# Nanobody variants against a bacterial monooxygenase

Target monooxygenase: MTEGPTLLIFDFPARPPGGPEQVAALRALAKDIAAEPGLLWKIWTESAEEKRAGGVYLFRSRAAAEAYHARHAARLAKAGITEIEATYRDVNETLSRVTRAPLG

Starting nanobody: QVQLQESGGGLVQAGGSLRLSCTTSGFTSRLQVVSWFRQAPGEEREFVGAINLGFGVTYYADSVKGRFTISRDNAKNTFYLQMNSLKTEDTAVYYCAASRDWLIDIKDPKGYDYWGQGTQVTVSS

In silico complex, binder last:
Amino acid sequence: MTEGPTLLIFDFPARPPGGPEQVAALRALAKDIAAEPGLLWKIWTESAEEKRAGGVYLFRSRAAAEAYHARHAARLAKAGITEIEATYRDVNETLSRVTRAPLG
Amino acid sequence: QVQLQESGGGLVQAGGSLRLSCTTSGFTSRLQVVSWFRQAPGEEREFVGAINLGFGVTYYADSVKGRFTISRDNAKNTFYLQMNSLKTEDTAVYYCAASRDWLIDIKDPKGYDYWGQGTQVTVSS
């Protein structure tokens, strides 16, 4: 089951970025992620109250999501971010299109 | 030019506590990682812990986890290493280090562009 659109959800302990300069430094990472093979989009997520950060990603296929997951988790681990919760979901394309989800 | 200066080192008995400071100056708003390393006589520099400023995440070497805490003073350009339950094995010169790139290997000294001159911590039994 590697062929349909796949949602990847990352969630990990983090505080919000400390200021505009930290947000700007993450912009280079965002440009790199935007070029990821098979990525349709990412919504960057955060919760100051729960001290969480993460993202919701839509990939064209499970295989593309899995390749990205391995690569991105490895680079975050080198930077000291090691407690990442990752969840995969298949997409119900028919129902999602009724509610105008941007599936490409 | 970023400059780092450690302070707060000294002599303390085993089981005691000490707080080190790393004061940063220069173009410090662009710093993305601040870390502490230590070096005992005749040994290589050892990673102690780091704070990633993009997400506020801290990470510690196993040898100090649960005893040492990194924090920062948002109003001052100062980072702290709170050292509790000190052991004679913690005796070393402690260095702070900083990088403008947050996607570095935090344990590798080569990833850091700026270093302080160090402060001596001596733990007596």

The site comprises two target helices, around Q22–L29 and R75–A79, and the loops bearing R15 and G80. The nanobody's CDR1 meets target Q22, its CDR2 sets F55 among nonpolar side chains, and its CDR3 spans both helices. Numbering is sequential along each chain, not by an antibody scheme.

Every structure and outcome here is a computed prediction, not a measurement. Each variant is built on the parent, meaning the best design so far, and swaps always refer to the nanobody.

## G54V and L103W

G54 only grazes target R15–P17 and Q22, while L103 brushes target R75 and A79. These swaps seem strongly favorable to predicted binding, and the variant becomes the parent. V54 now rests on target A25 and L26, and W103 on target L29, H72, R75 and L76. Added nonpolar contact with the helices probably helps, though neither swap can be credited alone.

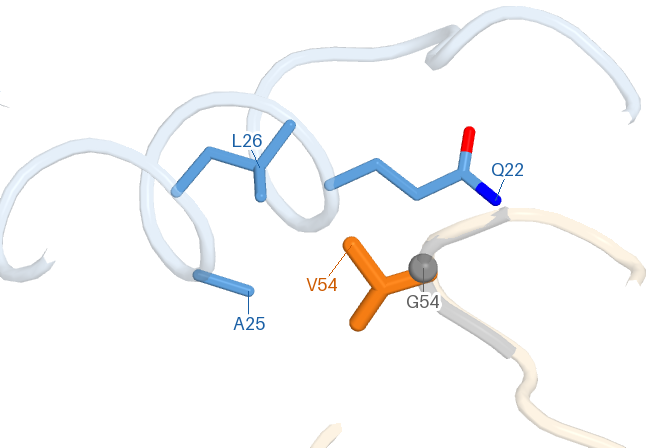
G54V beside target Q22, A25 and L26, with the old side chain gray, the new one orange and target residues blue. Each close-up shows one of several predicted models, with close polar atoms joined by dashes; the text counts only contacts that most of the models share.

## Q32Y, V54E and I106Y

Q32 and V54 share target A25, while I106 lies against target A79 and G80 and bonds backbone to backbone with K78. With these swaps, predicted binding is sharply reduced, and no reliable pose emerges. A carboxylate beside nonpolar target A25 and L26 is a plausible cause, although either tyrosine could also crowd the interface.

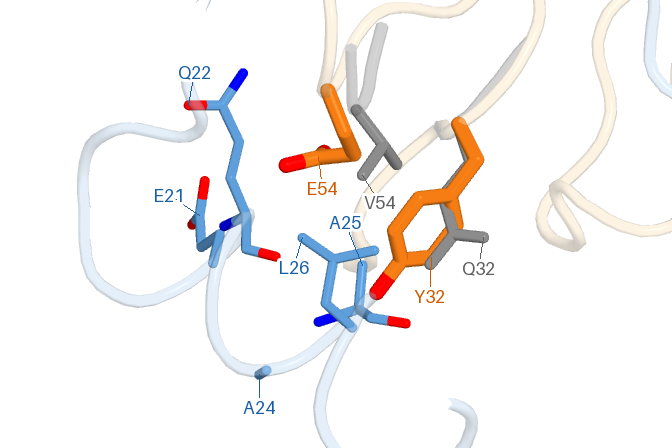
V54E and Q32Y, overlaid on the parent's pose, near target Q22, A25 and L26.

## G56E, Y59T and I106Q

G56 skims target R15, Y59 covers target G80 and T82, and I106 meets target K78–G80. This variant is a weaker predicted hit than the parent. E56 forms a salt bridge with target R15, while T59, Q106 and the unchanged N52 hydrogen-bond to the target backbone at G80 or A79. These polar gains may not repay the cost of shedding water and losing packing around target G80.

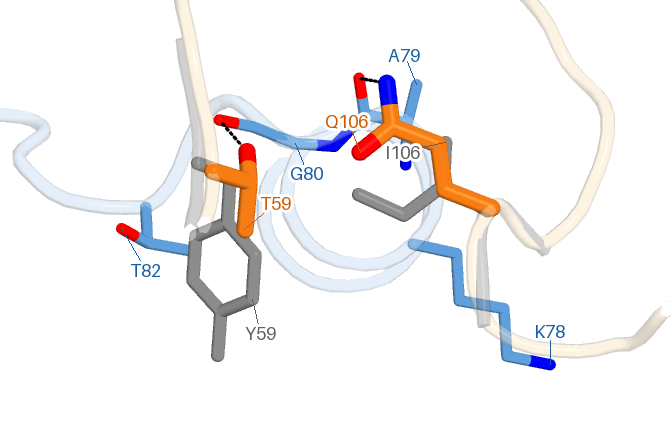
I106Q and Y59T with target K78, A79, G80 and T82.

## L53T, F55W and W103M

L53 lightly touches target Q22, F55 nestles among target F12, A14, L26, A53 and I81, and W103 bridges the helices. Against the parent, these swaps greatly lower predicted affinity, leaving the pose uncertain. Tryptophan may be too large for the phenylalanine's pocket, but its effect is not isolated.

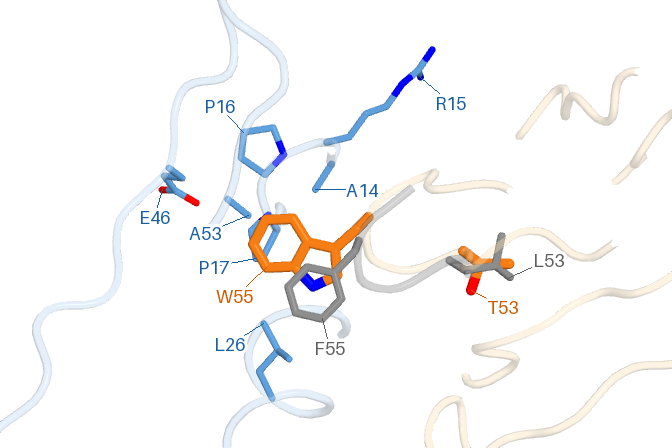
F55W and L53T, overlaid on the parent's pose, near target A14–P17 and L26.

## Y59L, W103H and I104E

Y59 sits on target G80 and T82, W103 contacts both helices, and I104 grazes target K78 and A79. The combination appears favorable to predicted binding and becomes the new parent.

L59 keeps target G80, while H103 and E104 make only glancing contacts around target K78. Elsewhere, N52 bonds to the backbone of target A79, L53 gains target Q22, F55 trades target F12 and A14 for L76, and W102 loses target L76. Glutamate may suit the nearby lysine, but the contacts do not clearly explain the gain. In this combination, the tryptophan's packing at 103 is dispensable.

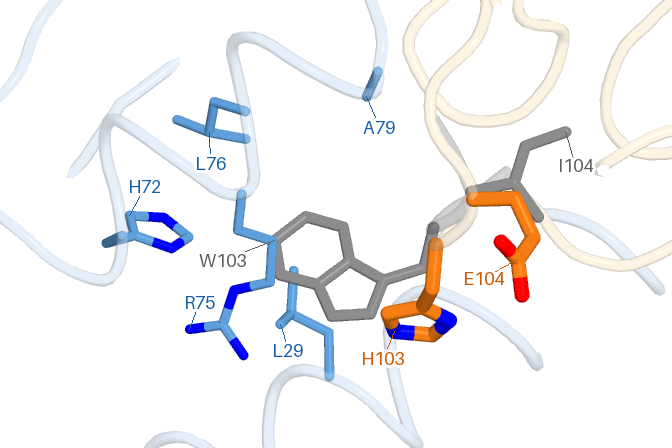
W103H and I104E with target L29, H72, R75, L76 and A79.

## L31W, N52S and G56M

The L31 backbone bonds to target Q22, N52 bonds to target A79, and G56 skirts target R15 and P16. With these swaps, expected binding falls steeply, and the nanobody cannot be placed reliably. Serine may be too short to keep the asparagine's bond, and the bulkier replacements may lack room.

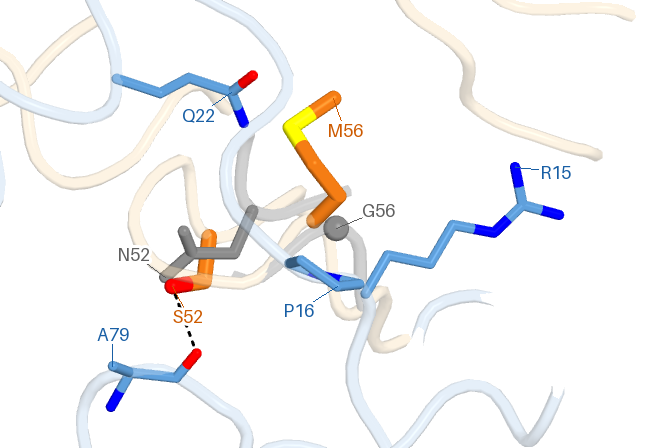
G56M and N52S with target R15, P16, Q22 and A79.

## F55I, L59T and I106W

F55 lies against target L26, L76, A79 and I81, while L59 and I106 share target G80. The result is a far weaker predicted hit, with no dependable pose. Branched isoleucine may fill the aromatic ring's space poorly, and tryptophan may crowd the end of the helix.

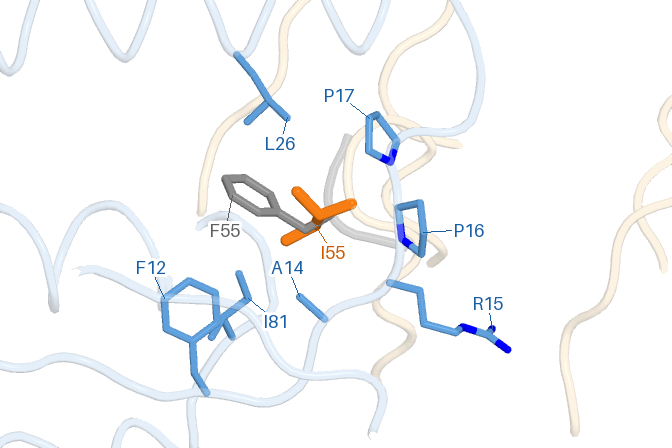
F55I, overlaid on the parent's pose, among target F12, A14, L26 and I81.

## Q32S, G56D and W102E

Q32 brushes target E21, Q22 and A25, G56 borders target R15, and W102 covers target L29, R75 and A79. Relative to the parent, the swaps sharply lower computed affinity, and the pose is unresolved. Replacing a broad aromatic surface with a charge is a likely contributor.

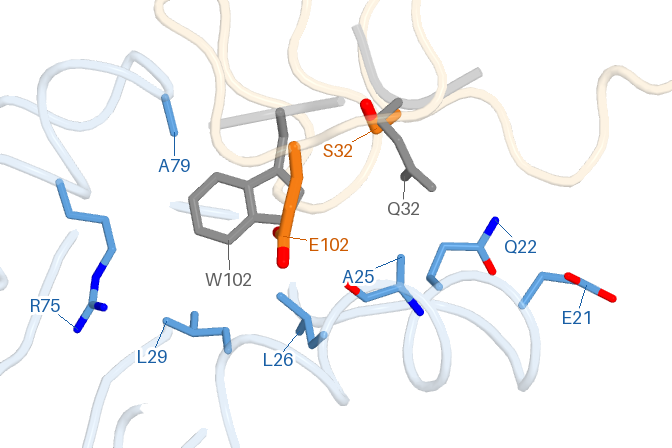
W102E and Q32S with target A25, L29, R75 and A79.

## R30S and L59Y

R30 leans on target E21, and L59 on target G80. This pair seems unfavorable to predicted binding. S30 scarcely reaches the target, and although Y59 keeps target G80, I106 loses it and L53 loses target Q22. A long, positive side chain may suit acidic target E21 better than serine does.

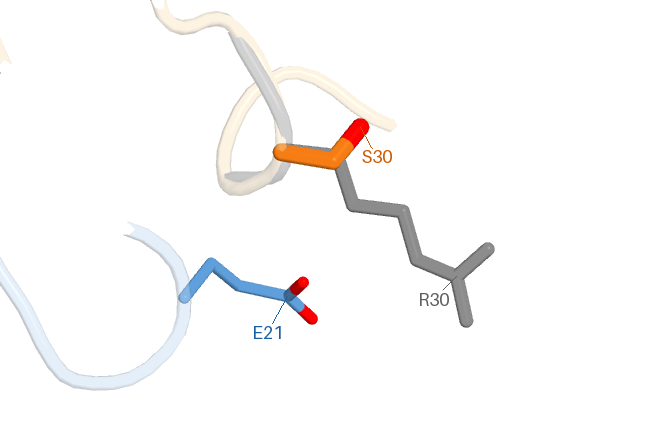
R30S beside target E21.

## R30S, V54P and G111E

R30 contacts target E21, V54 rests on target Q22, A25 and L26, and G111 has no consistent partner. With these swaps, modelled binding is greatly reduced and no pose is trustworthy. Proline restricts the backbone and removes an amide hydrogen, so it could distort CDR2 right beside F55.

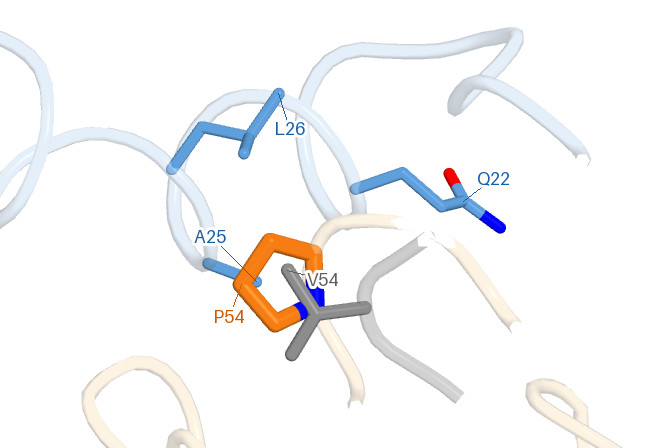
V54P with target Q22, A25 and L26.

## R30Y, G56D and D105L

R30 meets target E21, while G56 and D105 just reach target R15 and K78, respectively. This is a much weaker predicted hit. Y30 retains target E21 and D56 forms a salt bridge with target R15, but L105 has no steady partner. L53 loses target G18 and Q22, and V54 loses target A25. The salt bridge may not compensate for a shifted CDR2.

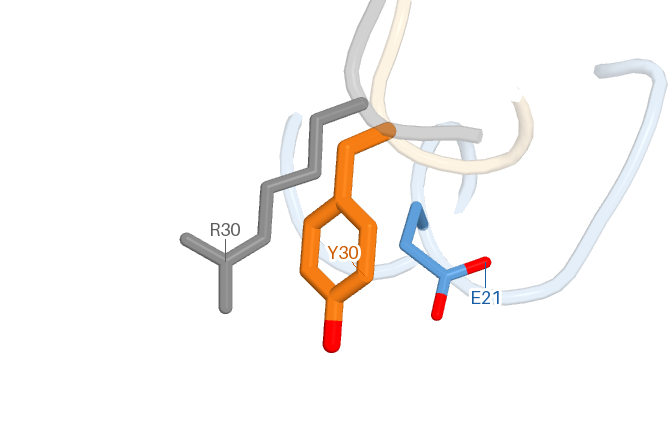
R30Y beside target E21.

## S29R, L53V and L59F

The S29 backbone bonds to target Q22, L53 touches that glutamine and bonds backbone to backbone with target G18, and L59 meets target G80. Compared with the parent, the swaps lower predicted affinity severely. Without a credible pose the cause is unclear, though two of them could disturb the hold on target Q22.

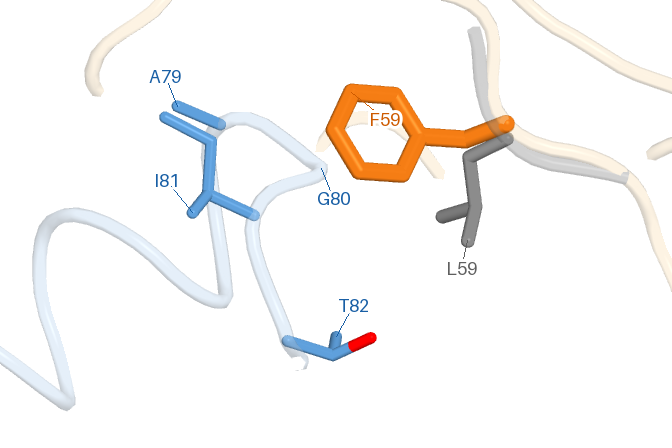
L59F, overlaid on the parent's pose, near target A79–T82.

## S29P, Q32I and F55M

S29 bonds to target Q22, Q32 skims the same helix, and F55 occupies the nonpolar pocket. The set appears strongly unfavorable to predicted binding. M55 keeps the backbone bond to target R15 and touches F12 and I81, but no longer packs against the helices. P29 and I32 make little or no contact, and the bonds to target Q22 and G18 from nanobody positions 29, 31 and 53 disappear. Lost packing and lost hydrogen bonds probably both contribute.

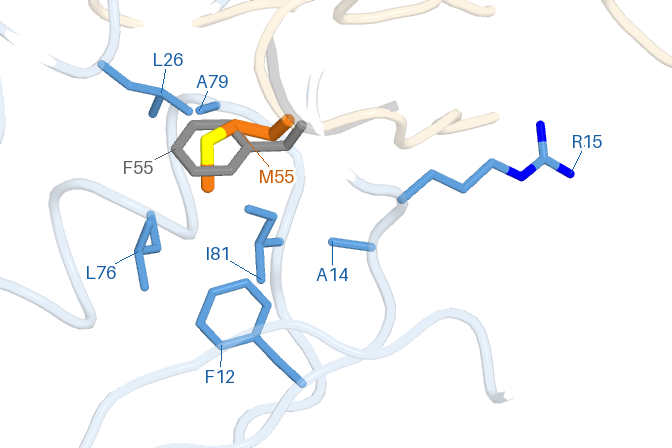
F55M among target F12, R15, L26, L76 and I81.

## R30F, L31R and N52D

R30 lies on target E21, L31 bonds to target Q22, and N52 bonds to the backbone of target A79. With these swaps, expected binding is much reduced, with no settled pose. Aspartate cannot donate a hydrogen bond to a backbone carbonyl as asparagine can, which may be part of the cost.

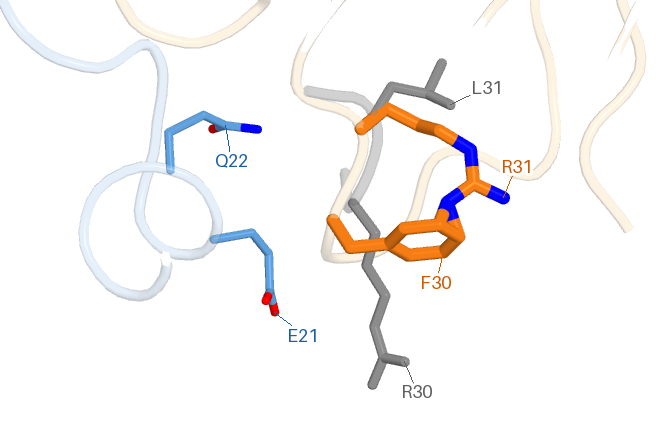
R30F and L31R, overlaid on the parent's pose, near target E21 and Q22.

## R30S and I106F

R30 touches target E21, while I106 rests on target K78 and G80 and bonds to the lysine's backbone. The variant is a far weaker predicted hit. S30 contacts target E21 and bonds to it through its own backbone. F106 covers target K78–G80 but loses the backbone bond, while L53 and V54 lose target Q22 and A25, respectively. The larger ring may be shifting how the nanobody sits.

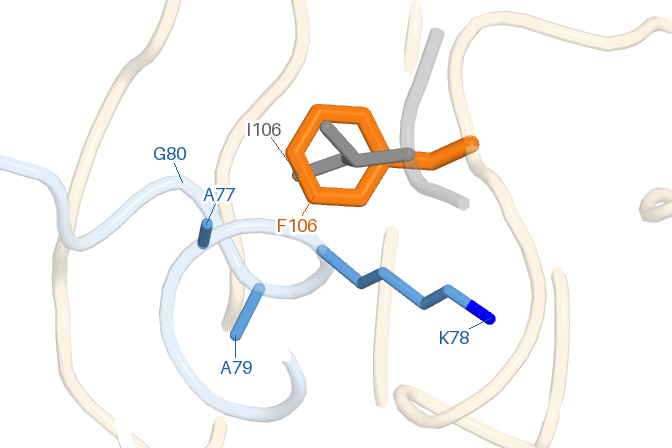
I106F with target A77–G80.

## Q32L and V54P

Q32 grazes target E21, Q22 and A25, and V54 sits against target Q22, A25 and L26. Against the parent, the pair greatly lowers computed affinity and yields no reliable pose. Both variants with proline at 54 fare this way, which suggests backbone strain without isolating it.

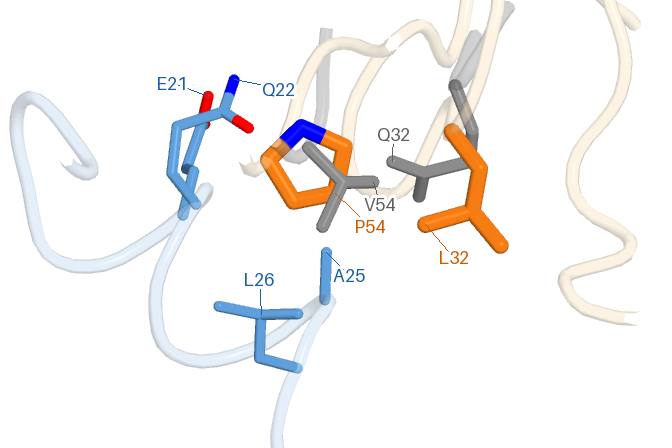
V54P and Q32L with target E21, Q22, A25 and L26.

## L59Y and D113A

L59 contacts target G80, and D113 has no lasting contact. These swaps seem inconsequential for predicted binding, so the parent stays. Y59 keeps target G80, although I106 loses it. Tyrosine thus looks tolerable here, making R30S the likelier liability in the earlier R30S and L59Y pair.

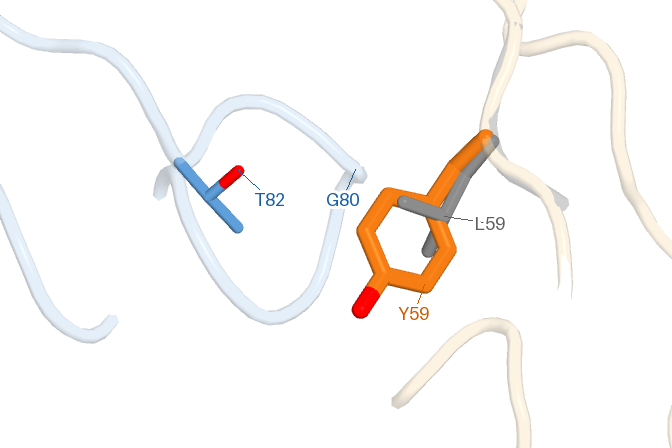
L59Y with target G80 and T82.

## The top-ranked design

The best design carries G54V, Y59L, L103H and I104E relative to the start, and is predicted to bind far better.

Its sequence: QVQLQESGGGLVQAGGSLRLSCTTSGFTSRLQVVSWFRQAPGEEREFVGAINLVFGVTLYADSVKGRFTISRDNAKNTFYLQMNSLKTEDTAVYYCAASRDWHEDIKDPKGYDYWGQGTQVTVSS

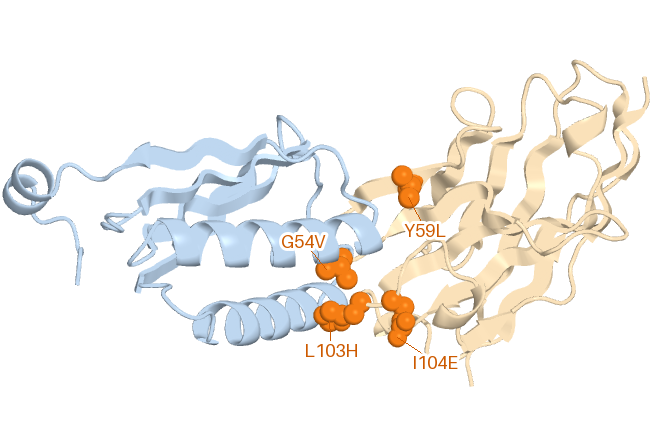
The whole final complex, with the target pale blue, the nanobody pale orange and side chains that differ from the start as orange spheres.

## What this target wants

Because the swaps come in groups, preferences at single positions are inferences. The predictions favor a nonpolar core on the nanobody: compact valine at 54 against target A25 and L26, phenylalanine at 55 among target L26, L76 and I81, tryptophan at 102 across the helices, and isoleucine at 106 beside target K78 and G80.

Around that core, they favor keeping the backbone hydrogen bonds from nanobody positions 29, 31, 53, 55 and 106, with asparagine at 52 for target A79 and arginine at 30 beside target E21. Nanobody position 59 accepts leucine or tyrosine, and 103 and 104 can be polar.

They disfavor variants that put charge into the core, proline at 29 or 54, or an aromatic ring at 106, and those that replace F55 or G56. Even a new salt bridge to target R15 accompanies weaker predicted binding when packing is lost elsewhere.